# Substitutions in a nanobody against a DUF4326 domain-containing protein

The target was a DUF4326 domain-containing protein: MAVLNKHHHGGQIPQGAVNIMRGTLFGNPFVIGRDGDRTEVVEKYRQYLWKRIREDYTFMNAVYKLHGRDLCCCCAPAACHGHVLERAAAWLELRSRPAEENQSDAPAGR

The starting nanobody, numbered sequentially along the chain, was: DVQLVESGGGLVQAGGSLGLSCAASGTIYNVLTVGWYRQAPGKQREMVATSRIDGSTRYADSAKGRFTISRDNAKNTVYLQMNSLKPEDTAVYYCNYFYLDKNLRRVHYWGQGTQVTVSS

In silico complex, binder last:
């Protein structure tokens, strides 16, 4: 699972990758400048993502299904929320395992 | 609070089939894994089948090829289709919902159980 930039792939979404750019289900609604600097915008996205995961089963399921798939954006690393999505998907996959398979109590998505 | 309502158990002859269902009522935040477990008299509760949120499934060896777990996320309901039933399948069957609460803590809910009895 990797975060790809479509400008490194001929301006197209590579086969099998999920489009995470603005305007998609996984897009970052926060704008650098208006909503803070680059670091602040990515942190706002992380908080927004986990709030939405906690409150919306359909959205949580959609994020879970990203696990193991490449994610494609157009502005990495400058505006890339893709690593936040990657970590969230991985965390949900780990937590979905039966208790005898899950040894960690600490959530990764803090 | 969440309540699990199981149905579909009963008495059946060996070789027969039963379909179990488990509907969740109340507030459920995020269901990660649903499952069916069973407990025969004098034995420990054992996993029969589980289904993760992505639809992937796992079966106990005793159930593979005969039982099928499925789920309807819109209805918050999980099913167990049991075919080619054997007397050793006689047990109380429990559904389990495994989910994250608002604090991202893992929580299990168990149904009250439904009796399945397979006569020879």
């Amino acid at each position: 699972m990797a975060v790809l930039n479509k400008h490194h792939h001929g301006g197209q979404i590579p086969q099998g990758a999920v489009n995470i750019m603005r305007g998609t289900l996984f897009g970052n609604p926060f704008v650098i400048g208006r909503d803070g600097d680059r670091t602040e915008v990515v942190e706002k996205y992380r908080q927004y993502l986990w709030k939405r995961i906690r409150e919306d089963y359909t959205f949580m399921n959609a994020v879970y299904k990203l696990h193991g798939r490449d994610l494609c954006c157009c502005c990495a690393p400058a505006a890339c929320h893709g690593h936040v999505l990657e970590r969230a998907a991985a965390w949900l996959e780990l937590r979905s395992r039966p208790a005898e398979e899950n040894q960690s109590d600490a959530p990764a998505g803090r | 609070d969440v309540q699990l309502v199981e149905s579909g158990g009963g008495l059946v002859q060996a070789g027969g089939s039963l379909g179990l269902s488990c509907a969740a009522s109340g507030t459920i935040y995020n269901v990660l894994t649903v499952g069916w477990y069973r407990q025969a008299p004098g034995k420990q509760r054992e996993m029969v089948a589980t289904s993760r949120i992505d639809g992937s499934t796992r079966y106990a060896d005793s159930a593979k090829g005969r039982f099928t777990i499925s789920r309807d996320n819109a209805k918050n309901t999980v099913y167990l289709q049991m075919n080619s039933l054997k007397p050793e399948d006689t047990a109380v069957y429990y559904c389990n919902y495994f989910y994250l609460d608002k604090n991202l803590r893992r929580v299990h809910y168990w149904g009250q159980g439904t009796q399945v009895t397979v006569s020879s």

Nothing was measured in the lab, so every structure and every effect described here was a computed prediction.

## Round 1: N30H+I53V

Relative to the starting design, N30H+I53V was predicted to disfavor complex formation. In CDR1, Asn30 had hydrogen-bonded to the backbone of target Ile53 and Arg54, while the binder's own Ile53, in CDR2, had rested against target Tyr57, Asn61 and Tyr64. The variant could not be placed reliably, so neither substitution could be singled out, and the starting design remained the current lead.

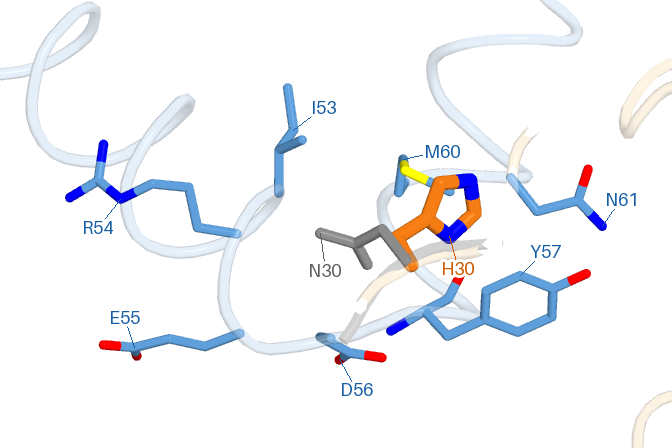
N30H laid onto the earlier pose near target Ile53, Arg54 and Met60, with the old side chain gray, the new one orange and target residues blue. These views use one predicted model apiece and draw its polar contacts as dashes; some don't hold up in repeat predictions, and the text doesn't count them.

## Round 2: R58S+L104N

The outcome of R58S+L104N was a predicted gain in binding, and both were carried forward. In CDR3, Leu104 had packed against target Trp50 and Arg54; asparagine kept the tryptophan contact and hydrogen-bonded to the arginine. In CDR2, Arg58 had only grazed target Glu101, and serine found no lasting partner.

The pose also shifted, bringing binder Tyr29 onto target Arg54 and rearranging the contacts around target Tyr57. The new hydrogen bond plausibly helped, but its share could not be separated from the rest.

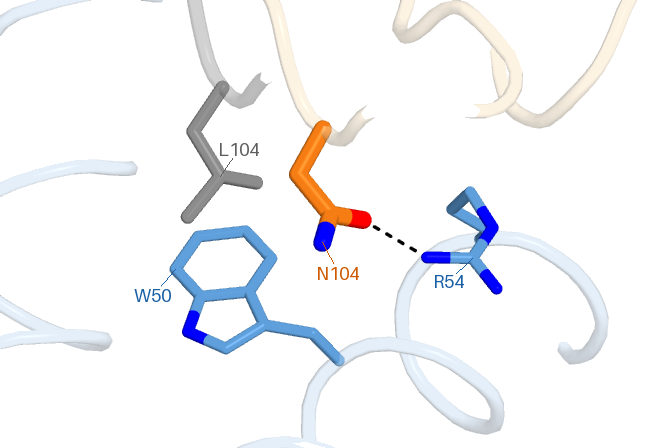
L104N beside target Trp50 and Arg54, with the old binder laid onto the new pose.

## Round 3: F98N

F98N amounted to an upgrade in predicted binding and joined the current lead. The CDR3 phenylalanine had lain against target Pro98 and Ala99, whereas asparagine hydrogen-bonded to the backbone of target Arg95. Binder His108 and Trp110 now packed against that alanine. A small amide probably suited this helix end, where backbone groups often lack partners.

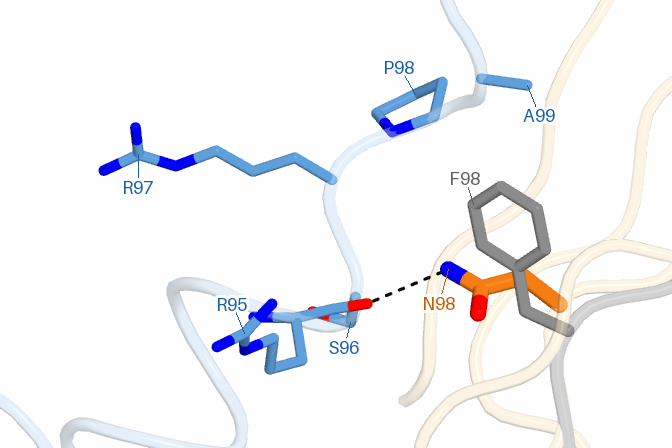
F98N alongside the target stretch from Arg95 to Ala99.

## Round 4: Y29S+N104L

With Y29S+N104L in the binder, predicted affinity fell sharply, and the pair was dropped. Tyr29 in CDR1 had covered target Arg54 and Glu55, contacts that serine did not keep. Leu104 still packed against target Trp50 and Arg54 but could not supply the side-chain hydrogen bond. Binder Asn30 lost backbone bonds nearby too, suggesting a general loosening around that arginine.

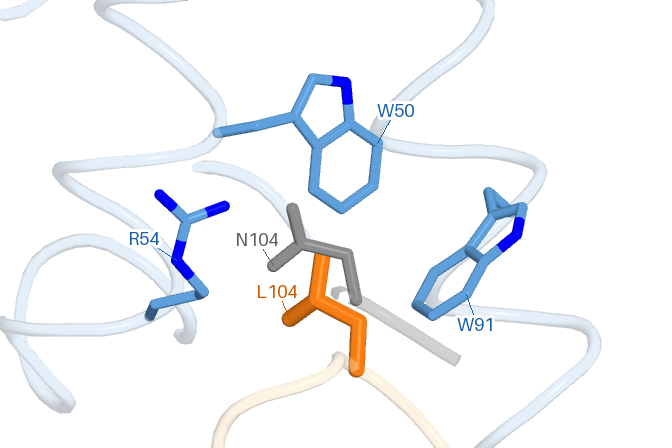
N104L with target Trp50, Arg54 and Trp91.

## Round 5: R52Y+N104L

Computed affinity after R52Y+N104L turned out far lower than the current lead's. Binder Arg52, in CDR2, had formed a salt bridge with target Glu93 and hydrogen bonds to Glu93 and Ser96. Tyrosine lacked the charge for that bridge, and leucine lacked the amide that had bonded to target Arg54. No dependable pose emerged to show which mattered more.

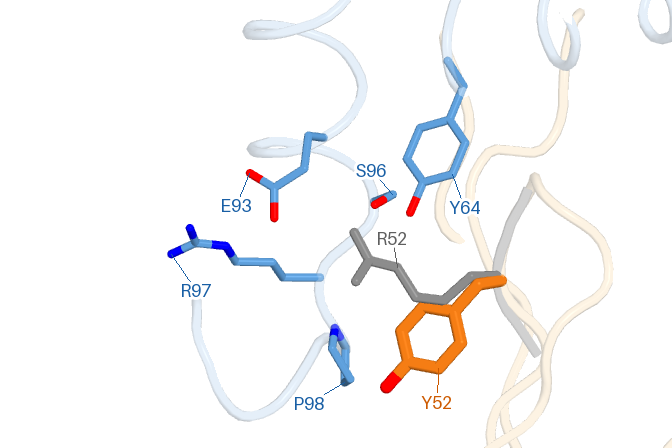
R52Y among target Tyr64, Glu93, Ser96 and Pro98.

## Round 6: N30H+N104L

Against the current lead, N30H+N104L seemed to disfavor the modelled complex. His30 retained hydrogen bonds to the backbone of target Ile53 and Arg54, but the bond between its own main chain and that of Arg54 disappeared, as did the bond from binder Asn104. New contacts elsewhere, including a salt bridge from binder Arg52 to target Glu101, evidently did not compensate.

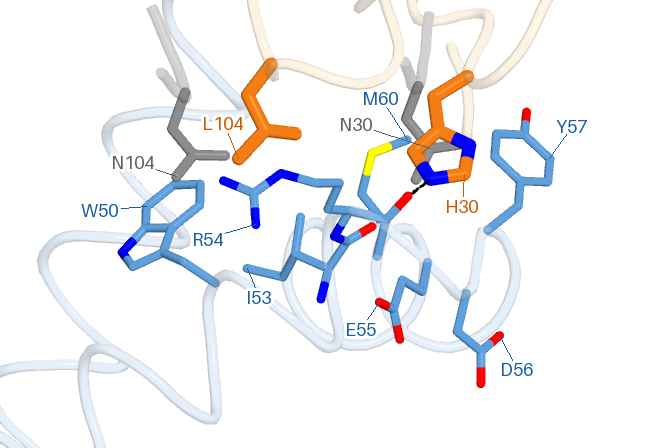
N30H+N104L with target Trp50, Ile53, Arg54 and Tyr57.

## Round 7: R52P+N104L

The result of R52P+N104L was a large loss of predicted binding. Proline could replace none of the arginine side chain's bonds to target Glu93 and Ser96 and may have distorted CDR2, while leucine again removed a partner for target Arg54. Without a trustworthy pose, this remained an inference.

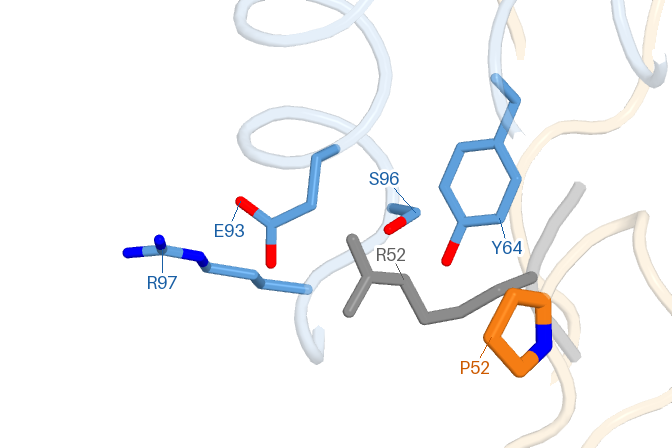
R52P facing target Tyr64, Glu93, Ser96 and Arg97.

## Round 8: R52G

R52G was a downgrade to expected binding. Glycine made no persistent contact, giving up the salt bridge to target Glu93, the hydrogen bonds to Ser96 and the packing against Arg97. Since nothing else was substituted, the binder's arginine appeared to be worth keeping despite the like charge of target Arg97 close by.

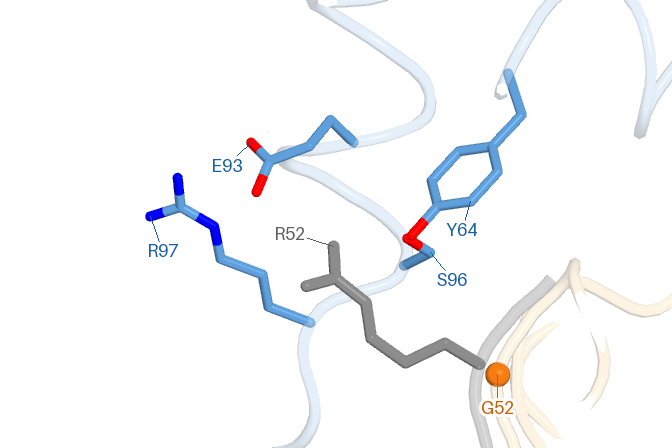
R52G near target Glu93, Ser96 and Arg97.

## Round 9: I53T+N96P

When I53T+N96P went into the binder, modelled affinity dropped steeply. Binder Ile53 had nestled among target Met60, Asn61, Tyr64, Leu92 and Ser96, whereas Asn96 in CDR3 had merely brushed target Ala99. Threonine may have been too small and polar for that largely hydrophobic patch, or proline may have strained the loop's base; the variant's placement was too uncertain to tell.

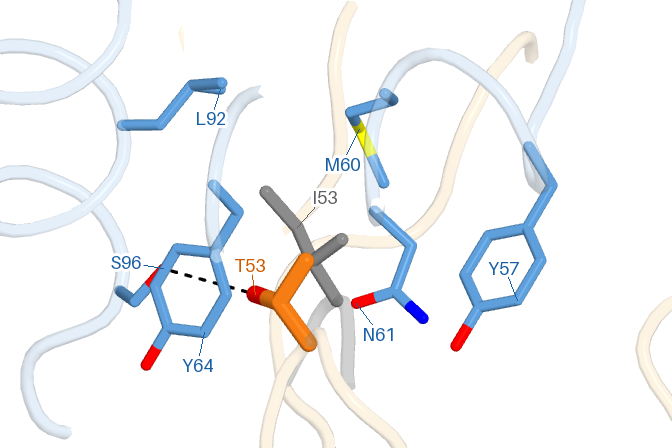
I53T amid target Met60, Asn61, Tyr64 and Leu92.

## Round 10: N30H

Predicted affinity following N30H alone came out far lower, and no reliable pose was found. Asn30 had fitted against target Arg54, Tyr57 and Met60 while bonding to the target backbone, a spacing that probably suited a compact amide better than a ring. The contacts did not explain why the loss had been milder alongside N104L.

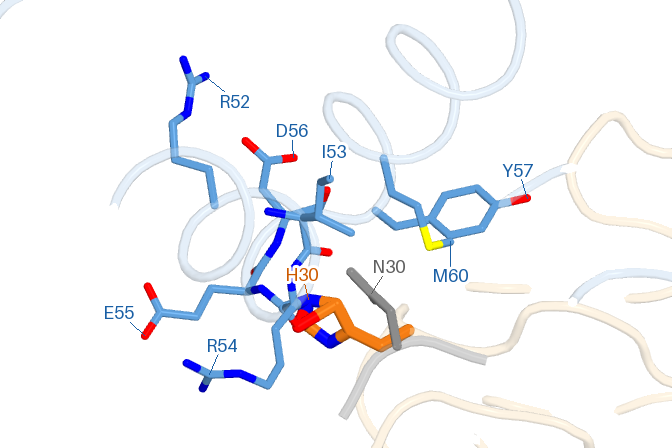
N30H beside target Ile53, Arg54, Tyr57 and Met60.

## Round 11: R52Y

Relative to the current lead, R52Y alone was predicted to disfavor complex formation strongly. Tyrosine only skimmed target Tyr64, Ser96 and Pro98, and the salt bridge to Glu93 was gone. It fared worse than glycine, perhaps because a rigid ring was awkward to accommodate in addition to losing the arginine's bonds.

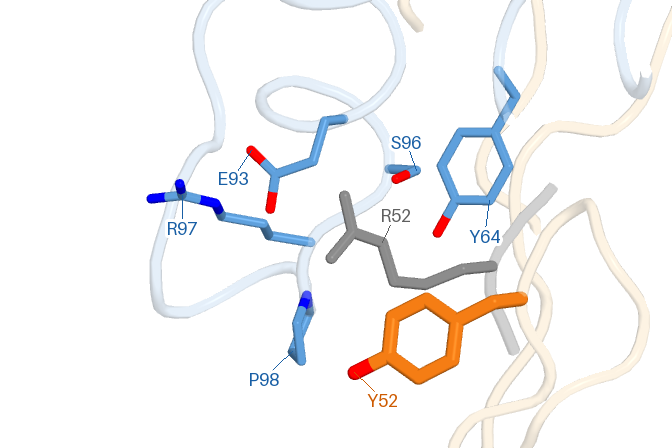
R52Y with target Tyr64, Glu93, Ser96, Arg97 and Pro98.

## Round 12: Y29L+L100P

Y29L+L100P brought a large loss of computed binding. Binder Tyr29 had leaned on target Arg54 and Glu55, and Leu100 in CDR3 on target Ile53 and Trp91. Proline could have cost hydrophobic contact and bent the loop, but the complex was too poorly defined to separate that from the loss of the aromatic ring.

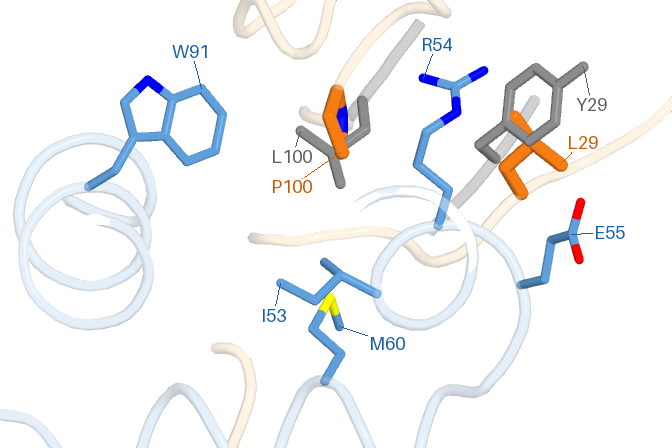
Y29L+L100P with target Ile53, Arg54, Glu55 and Trp91.

## Round 13: K102R+R106S

K102R+R106S, both in CDR3, counted as an upgrade to predicted binding, and this variant became the current lead. Lys102 had scarcely reached target Arg54, while Arg102 bonded to it through the binder's backbone. Ser106 preserved the packing against target Trp91 and Arg95 without placing a positive charge beside the latter. Either change could have contributed on this evidence.

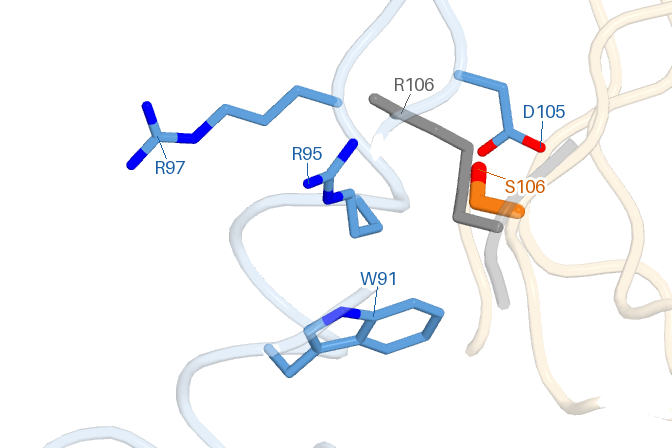
R106S near target Trp91, Arg95, Arg97 and Asp105.

## Round 14: N30D+N98R

With N30D+N98R introduced, expected affinity fell a long way. Asp30 kept its packing, but its side-chain hydrogen bonds moved from the backbone of target Ile53 and Arg54 to that of Asp56 and Tyr57, consistent with a carboxylate's inability to donate. Arg98 lost the backbone bond to target Arg95 and set a like charge next to it. Both looked unfavorable, though neither was tested alone.

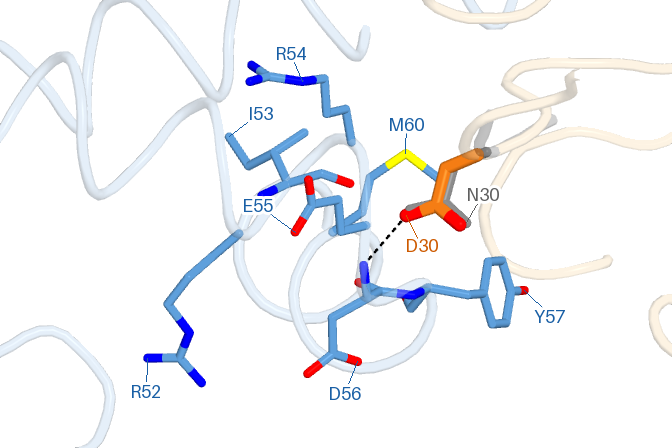
N30D with target Ile53, Arg54, Asp56 and Tyr57.

## Round 15: S106R

Modelled affinity after the reversion S106R turned out lower, so serine stayed. Arginine packed against target Trp91 and Arg95 as serine had, and even added a hydrogen bond to the Arg95 backbone, but it restored the close pair of positive charges. Repulsion was the likeliest cost, pointing to R106S as the useful half of round 13.

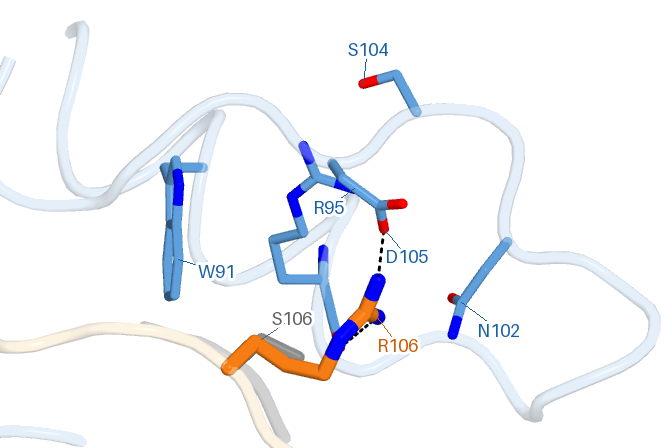
S106R beside target Trp91, Arg95 and Asp105.

## Round 16: R102K

Compared with the current lead, R102K seemed to leave predicted complex formation essentially unaffected. Lysine made the same hydrogen bond to target Arg54, understandably, since it came from the binder's main chain. Arg102 was retained, although either basic residue appeared to serve.

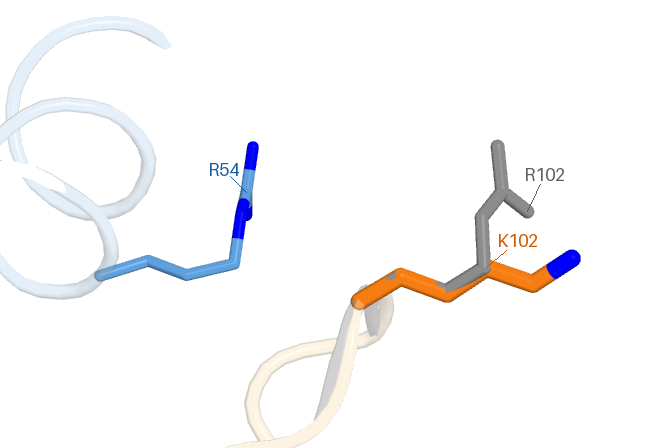
R102K next to target Arg54.

## Round 17: R52S+S106Y

The outcome of R52S+S106Y was a heavy loss of predicted binding, with no convincing pose. Serine was presumably too short to reproduce the arginine's bonds to target Tyr64, Glu93 and Ser96, in keeping with the other replacements there. Whether tyrosine also crowded target Trp91 and Arg95 remained unresolved.

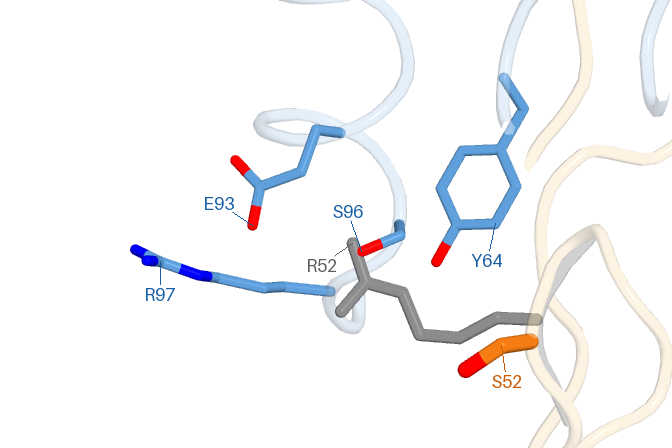
R52S facing target Tyr64, Glu93, Ser96 and Arg97.

## Round 18: N98S

N98S proved a downgrade to computed binding. Serine made only glancing contact with target Arg95 and lost the hydrogen bond to its backbone. Binder Tyr29 and Asn30 also shed contacts, while CDR3 gained some with the target's tail. Polarity alone was apparently insufficient, and asparagine's reach probably mattered.

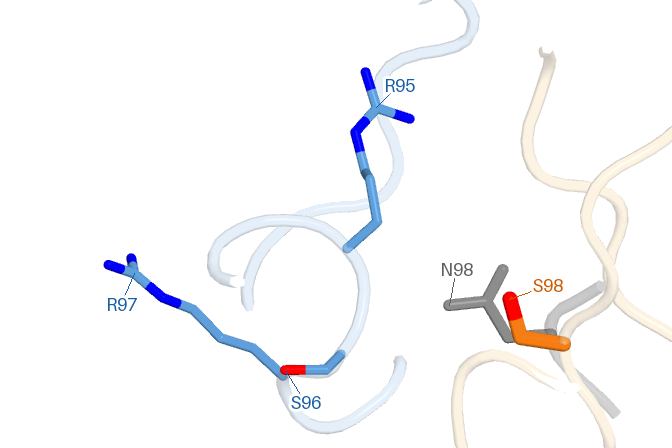
N98S alongside target Arg95, Ser96 and Arg97.

## Round 19: I53T+S106K

Once I53T+S106K was put into the binder, predicted affinity fell sharply, and the current lead stood. Threonine brought a hydroxyl to the position that had packed against target Met60, Tyr64 and Leu92, and lysine returned a positive charge to the one beside target Arg95. Both were plausible liabilities, but no secure pose was available to check either.

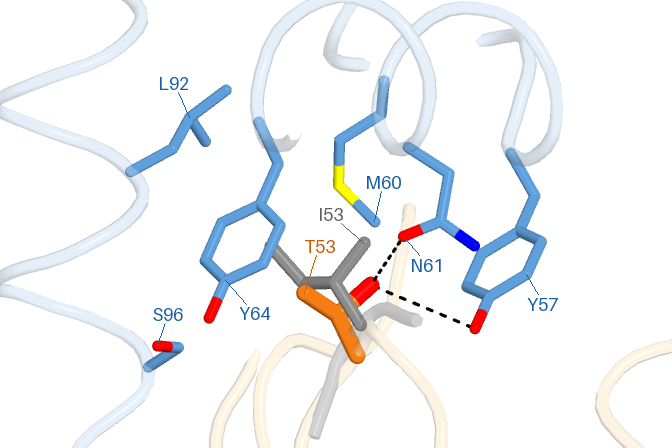
I53T among target Tyr57, Met60, Tyr64 and Leu92.

## The design with R58S+F98N+K102R+L104N+R106S

The best design came from round 13, with a confidently modelled interface and far better predicted binding than the start: DVQLVESGGGLVQAGGSLGLSCAASGTIYNVLTVGWYRQAPGKQREMVATSRIDGSTSYADSAKGRFTISRDNAKNTVYLQMNSLKPEDTAVYYCNYNYLDRNNRSVHYWGQGTQVTVSS

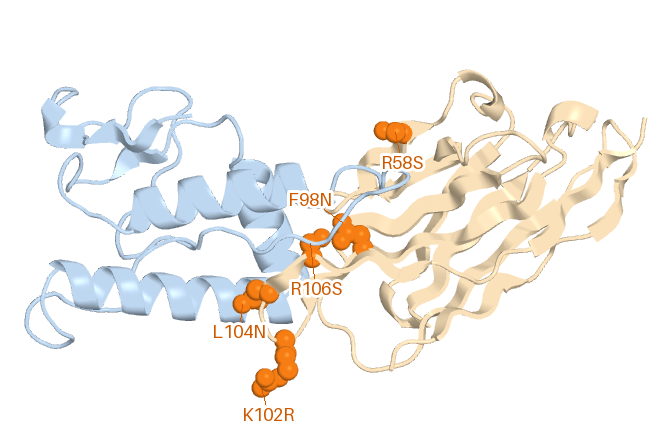
The whole final complex, with the target pale blue, the binder pale orange and side chains that differ from the start as orange spheres.

## What the predictions favored against this target

The predictions favored a binder that hydrogen-bonded to the target backbone at two helix ends, around Ile53 and Arg54 and from Glu93 to Ser96. Single substitutions supported compact amides at binder positions 30 and 98, arginine at 52 to pair with target Glu93, and neutral serine over arginine at 106. Position 102 accepted lysine or arginine.

The evidence for binder Tyr29, the hydrophobic Ile53 and Leu100, and the hydrogen-bonding Asn104 was less direct, because each was changed only in pairs. All sat in the final interface and looked worth preserving.

The changes to avoid were replacing binder Arg52, putting histidine at 30, shortening Asn98 to serine, and bringing positive charge near target Arg95. Extra contacts were a poor guide on their own, since several variants gained them while losing predicted affinity.